# Editing a nanobody against a pyrophosphokinase

The target is 2-amino-4-hydroxy-6-hydroxymethyldihydropteridine pyrophosphokinase from the PVC group.

Target sequence: MNGIEVGLSLGANLGDPLTNLRAARNAIAAIPDVNLLASAPLYETEPIGVPDEFLNLNFYNTVVIVGTSLNAHKLFAHLQKIEIALGRKRTIRPNMPRPIDIDMIYYNGQTIRSGGLVIPHPRWTKRRFVLQPLADVRGYLVLPGHDRRVRDILAAMPPGQEIKKILAEW

Starting nanobody, the first template, numbered sequentially along its chain: EVQLLESGGGEVQPGGSLRLSCAASGFTLSYFPMHWYRQAPGKQREWVSTIISDRQTRYAESVKGRFTISRDNAKNTLYLQMSSLRAEDTAVYYCARPGVYPGGPPVWGQGTLVTVKP

Modelled complex:
């Protein structure tokens, strides 16, 4: 068991999202010195911040928890490679749908703001599609910069950002 | 105060069975992944099993197929059902709850001794 716990948010909204999410999870677990600790249910979620032509896409989100001995920037580099391998293309338009998105939510108890990495993720408390699956597997955690459990932050969220559990296991 | 109390250890013959219990107080057990660890005389503490949810359990290779982790949320109690016990299973068994901060220290029980006599 590797000693550093990392929370990862996974999203998919192009192609076959379930296949892309499974491929991403397998690729993450195959990173040397990384092991899967928990896998949250899969959710279908409301599009947020996408161009109007993509509002009809189905968006899927989940969280995985991994253990690692890698430092945060080295892990981040591996995650970027996986996104590229599964997505193949980058667009210049912001907020465009992609076959897979992998975001680091937290890296143990550390706060990081360097090298293109911001940890904890700057908007994790404002996104139900992050909070709900994170709460399913780590609702008891209190992340850096906060004094409430993940489950309590989720419970206090304002209405909106519709979410539907579609697979308890995937 | 958050506490974990293991029980159910004892002496058993090879091939025998025991069920260990871990009574939790001061927190709701079902809100946490829960672990069993063991420490044989003269050795380091080693991971045995984890329950994340009733459908997500994990086991060390050395105990897979012989040990079953479970919990009773109404009794706030974690269990380890051990069967086909071997001499190498002799150890003090501990339950553990992870810390509430990432990277923070876990809460440990006091341990219960399991002795498998040759």
């Amino acid at each position: 068991m590797n000693g550093i716990e990392v929370g990862l948010s996974l999203g998919a909204n192009l192609g076959d999202p379930l296949t892309n999410l499974r491929a991403a999870r397998n690729a993450i677990a195959a990173i040397p010195d990384v092991n899967l600790l928990a896998s949250a249910p899969l959710y279908e979620t409301e599009p947020i911040g996408v161009p109007d032509e993509f509002l009809n896409l189905n968006f899927y989100n989940t969280v995985v928890i991994v253990g690692t001995s890698l430092n945060a920037h080295k892990l981040f580099a591996h995650l970027q490679k996986i996104e590229i391998a599964l997505g193949r293309k980058r667009t210049i338009r912001p907020n465009m749908p992609r076959p897979i998105d992998i975001d680091m939510i937290y890296y143990n108890g550390q706060t990081i703001r360097s090298g293109g990495l911001v940890i904890p993720h700057p908007r994790w408390t404002k996104r139900r599609f992050v909070l709900q699956p994170l709460a399913d597997v780590r609702g008891y955690l209190v992340l850096p910069g906060h004094d409430r459990r993940v489950r309590d932050i989720l419970a206090a969220m304002p209405p909106g950002q519709e979410i539907k559990k579609i697979l308890a296991e995937w | 105060e958050v506490q974990l109390l293991e029980s159910g250890g004892g002496e058993v013959q090879p091939g025998g069975s025991l069920r260990l219990s871990c009574a939790a107080s001061g927190f709701t057990l079902s809100y946490f992944p829960m672990h069993w660890y063991r420490q044989a005389p003269g050795k380091q503490r080693e991971w045995v099993s984890t329950i994340i949810s009733d459908r997500q359990t994990r086991y060390a290779e050395s105990v897979k197929g012989r040990f079953t982790i479970s919990r009773d949320n109404a009794k706030n109690t974690l269990y380890l059902q051990m069967s086909s016990l071997r001499a190498e299973d002799t150890a003090v068994y501990y339950c553990a709850r992870p810390g509430v901060y990432p990277g923070g220290p876990p809460v440990w029980g006091q341990g219960t001794l399991v002795t498998v006599k040759p």

All structures and effects are computed, with outcomes drawn from interface scores rather than from experiments.

## 1. P33E and Q56V

Q: What do the nanobody edits P33E in CDR1 and Q56V in CDR2 do together?

A: They are predicted to impair binding, so the template stays. In the template, P33 rests against target Y140, and Q56 hydrogen-bonds to the backbone of target S39. The mutant cannot be placed reliably. Glutamate brings charge to a ring contact, and valine's side chain cannot hydrogen-bond, so either edit could be responsible.

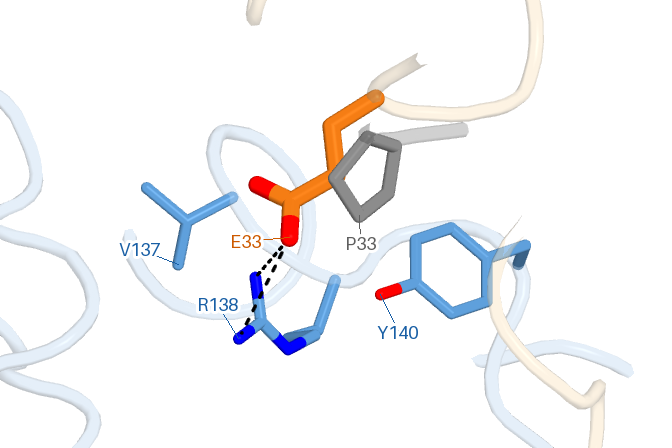
P33E is shown with the old side chain in gray, the new one in orange, and target V137, R138 and Y140 in blue. Dashes in these pictures mark polar contacts in a single prediction; some don't hold up in repeat predictions, and the text doesn't count them.

## 2. P102A

Q: How does P102A in CDR3 fare?

A: This mutant is superior by the score and becomes the template. P102 lies against target Y106, N108, L141 and L143, with a backbone hydrogen bond to G109. A102 keeps both leucine contacts and bonds to the backbone of target V142 instead. Alanine has a backbone NH, which proline lacks, and this may allow the new pairing.

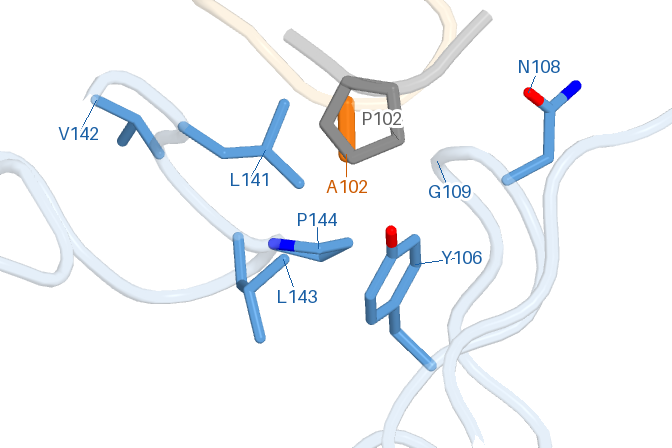
P102A is shown among target Y106, N108, G109 and L141 to P144.

## 3. P33L

Q: What happens when P33L puts leucine in CDR1?

A: Binding is predicted to diminish sharply, and the edit is dropped. Proline's contact with target Y140 gives way to an uncertain binding mode. Since leucine is also nonpolar, the position probably depends on proline's compact shape or restrained backbone as well.

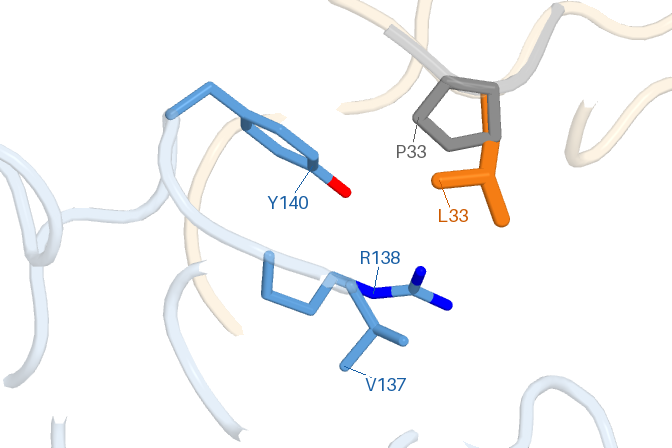
P33L is overlaid on the template's pose beside target V137, R138 and Y140.

## 4. H35L and V100F

Q: How does the complex respond to H35L in CDR1 with V100F in CDR3?

A: The pair is predicted to destabilize it greatly, and neither edit is kept. H35 has no persistent contact with the target, while V100 makes a backbone hydrogen bond to target V142. No dependable arrangement emerges for the mutant. Phenylalanine might crowd that bond, or leucine might alter how the nanobody supports its loops.

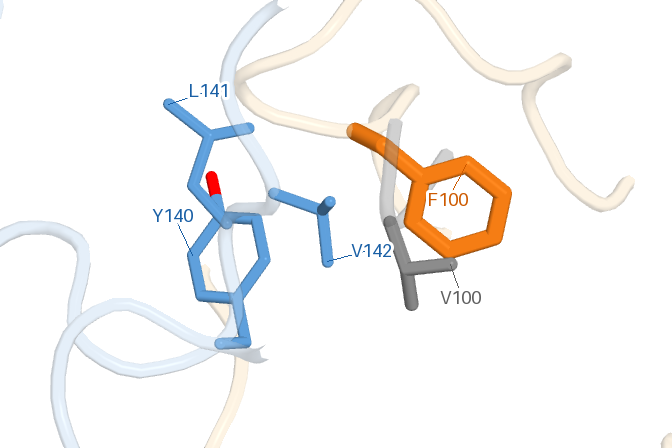
V100F is laid onto the template's pose near target Y140, L141 and V142.

## 5. R58L and P98T

Q: Where does a mutant with R58L in CDR2 and P98T in CDR3 rank?

A: It is far inferior by the score, leaving the template unchanged. R58 only grazes target strand residues L36 and L37, whereas P98 sits against target Y140. The mutant's own contacts are uncertain. Losing a rigid ring beside the tyrosine is a plausible cost, although the loss of arginine may matter too.

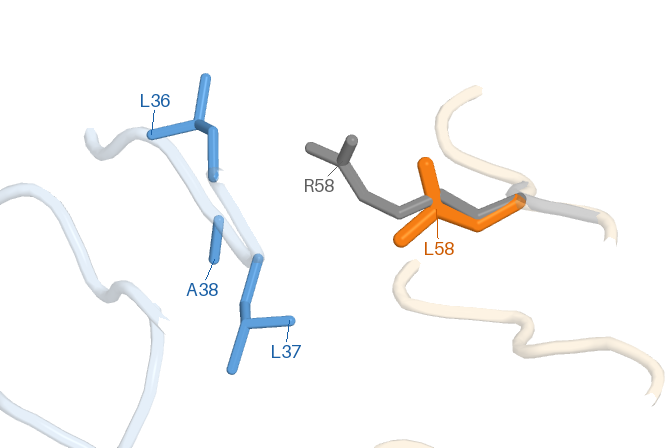
R58L is superimposed on the template's pose alongside target L36, L37 and A38.

## 6. P33F

Q: What is the effect of the aromatic edit P33F?

A: It is predicted to impair binding severely and is discarded. Phenylalanine could in principle stack on target Y140, where proline sits, but the mutant finds no convincing placement. Together with the leucine result, this suggests that larger hydrophobic side chains cannot stand in for the small proline ring.

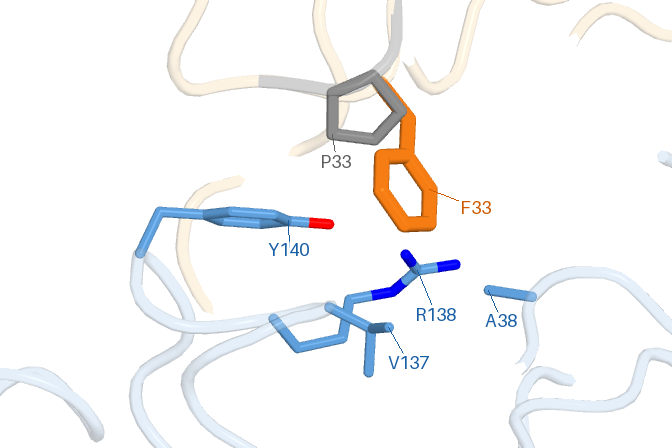
P33F is overlaid on the template's pose with target A38, V137, R138 and Y140.

## 7. P33F and P98G

Q: What if P33F is combined with P98G?

A: A large destabilization of the complex is predicted, so both prolines stay. Each contacts target Y140 in the template, and without them the nanobody's position is unresolved. Any room that glycine frees does not appear to rescue phenylalanine. Because P33F is so costly alone, the effect of P98G remains unknown.

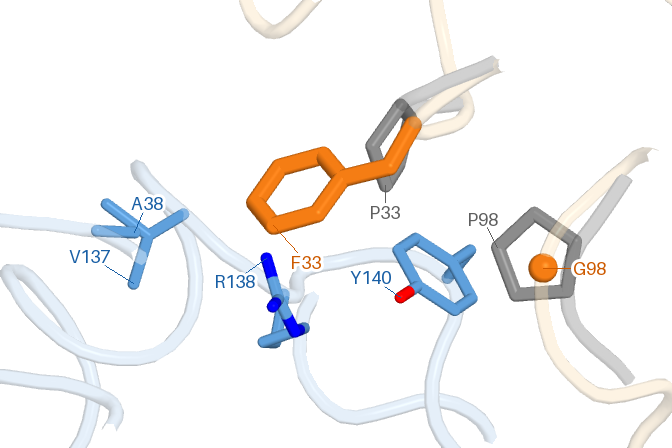
P33F and P98G are laid onto the template's pose near target A38, V137, R138 and Y140.

## 8. Y31D and V100P

Q: How do Y31D in CDR1 and V100P in CDR3 affect the design?

A: They are predicted to boost binding, and both enter the template. Y31 only brushes target Y140 and R151, whereas D31 lies against R151, a helix residue, and forms a salt bridge with it. P100 keeps valine's backbone hydrogen bond to target V142, and nanobody Q56 regains its bond to the backbone of target S39. Charge pairing or a stiffer CDR3 could explain the gain, but neither edit is tested alone.

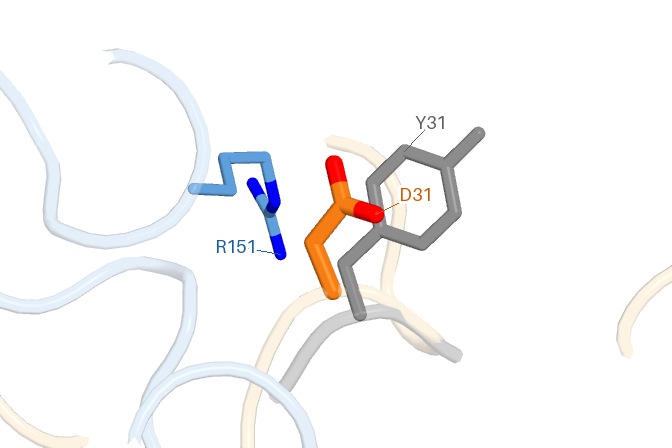
Y31D is shown next to target R151.

## 9. G103T

Q: What follows from adding a side chain in CDR3 with G103T?

A: The mutant is far inferior by the score, and glycine is retained. G103 skims target loop residues N108 and G109, while the threonine version yields no trustworthy complex. A branched side chain may not fit so near that loop, or CDR3 may need backbone angles that glycine reaches more easily.

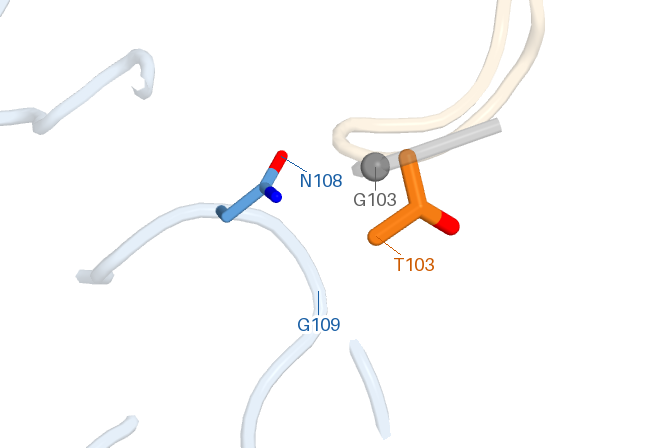
G103T is shown beside target N108 and G109.

## 10. I52L

Q: Does swapping isomers with I52L in CDR2 matter?

A: Yes, it is predicted to diminish binding, so isoleucine stays. I52 nestles against target A38, but L52 makes no lasting contact. Nanobody R58 also loses the hydrogen bond it makes in this template to the backbone of target L36. Branching close to the backbone seems to help seat CDR2 along this strand.

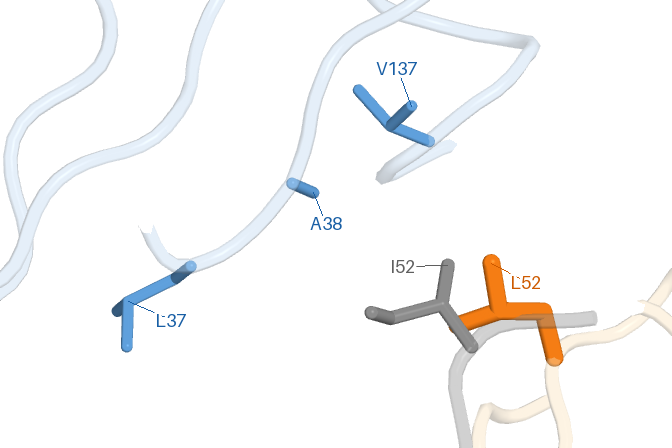
I52L is shown with target L37, A38 and V137.

## 11. R55S and G103T

Q: What results when R55S in CDR2 accompanies G103T?

A: Binding is predicted to be heavily impaired, and the template stands. R55 forms a salt bridge with target E169, which serine cannot reproduce, and G103 lightly touches target N108 and G109. The mutant has no clear docking position. G103T alone could account for this, so little is learned about the salt bridge.

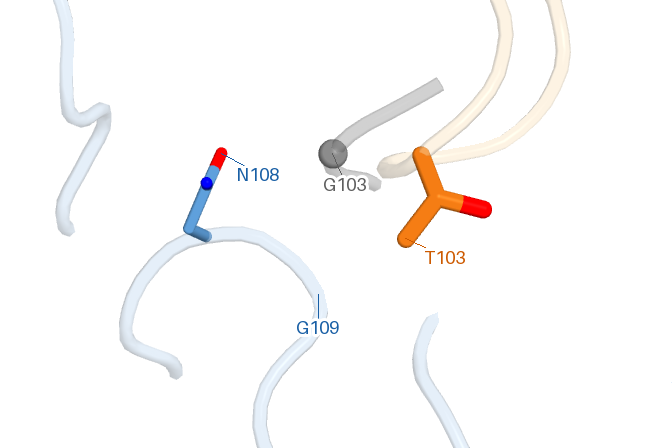
G103T is superimposed on the template's pose by target N108 and G109.

## 12. Q56Y and P100G

Q: How does the pairing of Q56Y and P100G compare with the template?

A: By the score it is much inferior, and it is set aside. Q56 hydrogen-bonds to the backbone of target S39, and P100 to that of target V142. Neither bond can be assessed in the mutant, whose placement is doubtful. Tyrosine may be too bulky to replace glutamine, and glycine may loosen CDR3.

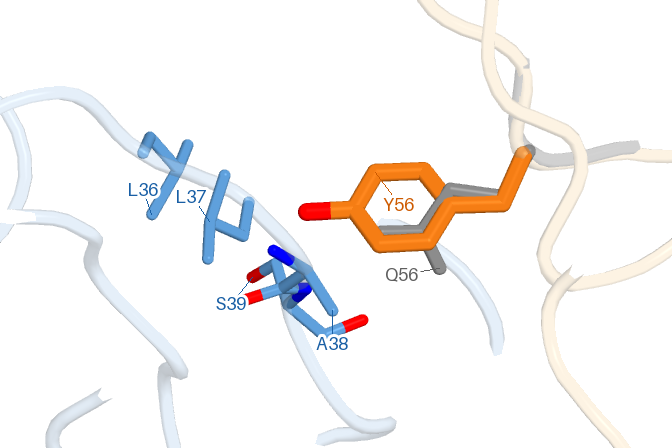
Q56Y is overlaid on the template's pose along target L36 to S39.

## 13. Q56T and P98M

Q: What do Q56T and P98M do in combination?

A: They are predicted to destabilize the complex strongly and are not carried forward. The edits affect the Q56 bond to target S39 and the P98 contact with target Y140, and no reliable model results. Threonine may be too short to reach, while methionine lacks proline's rigidity. Their contributions cannot be separated.

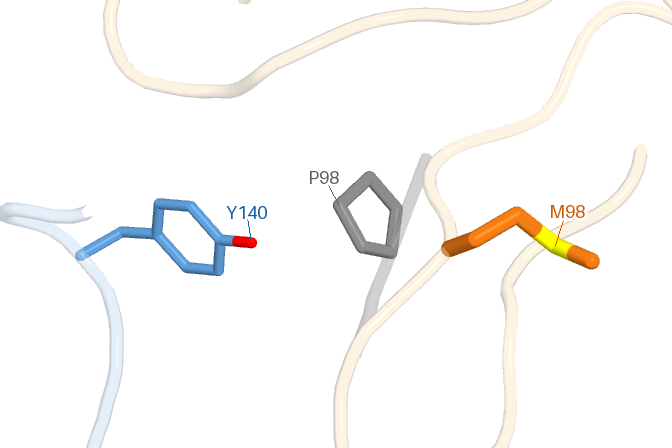
P98M is laid onto the template's pose beside target Y140.

## 14. Y101W

Q: How does exchanging aromatic residues with Y101W in CDR3 turn out?

A: It is predicted to diminish binding greatly, so tyrosine remains. Both side chains lie against target V142, and the contacts do not explain the difference.

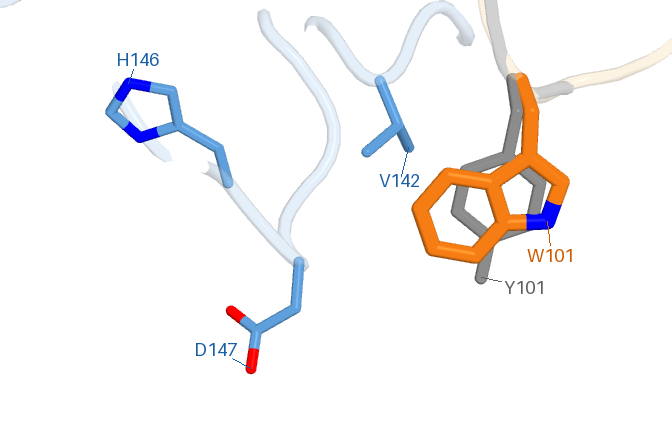
Y101W is shown with target V142, H146 and D147.

## 15. R55K and A102P

Q: What happens with R55K and A102P, which restores the starting proline?

A: The pair is predicted to improve binding and gives the new template. K55 only grazes target E169, where arginine makes a salt bridge, and nanobody D31 loses its salt bridge to target R151. P102 keeps the contacts with target L141 and L143, recovers Y106 and N108, and moves its backbone bond from V142 to G109. Broader packing may help, but alanine is superior in mutant 2, so the gain could reflect R55K or the changed background, which now includes P100.

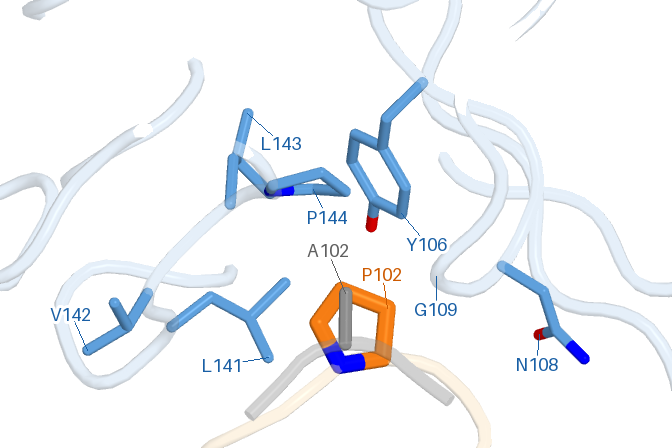
A102P is shown among target Y106, N108, G109 and L141 to P144.

## The resulting design

Mutant 15 is the best overall and is far superior to the start by the score. It differs from the start by Y31D, R55K and V100P, and its interface is predicted with moderate confidence.

Final sequence: EVQLLESGGGEVQPGGSLRLSCAASGFTLSDFPMHWYRQAPGKQREWVSTIISDKQTRYAESVKGRFTISRDNAKNTLYLQMSSLRAEDTAVYYCARPGPYPGGPPVWGQGTLVTVKP

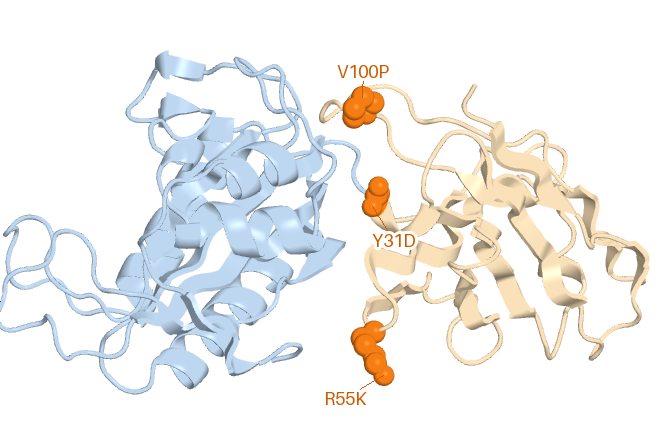
The whole complex is shown with the target in pale blue, the nanobody in pale orange, and the Y31D, R55K and V100P side chains as orange spheres.

## What this target wants from a binder

The predictions favor a close fit around the target loop from Y140 to L143. Nanobody F32, P33 and P98 supply rings that meet Y140, while P100 and Y101 engage V142 through a backbone bond and packing, respectively. Position 102 suits a small nonpolar residue against target L141 and L143, with proline in the best design.

Along the target strand from L36 to S39, the favored CDR2 has I52 for packing, with Q56 and R58 offering hydrogen bonds to the backbone. D31 near target R151 and K55 near target E169 each arrive in a favorable pair of edits, though neither forms a salt bridge in the final model.

Single edits argue against larger hydrophobic residues at 33, leucine at 52, tryptophan at 101 and threonine in place of G103. The predictions also favor keeping H35, Q56, R58 and P98 and avoiding phenylalanine or glycine at 100, but that advice rests only on paired edits.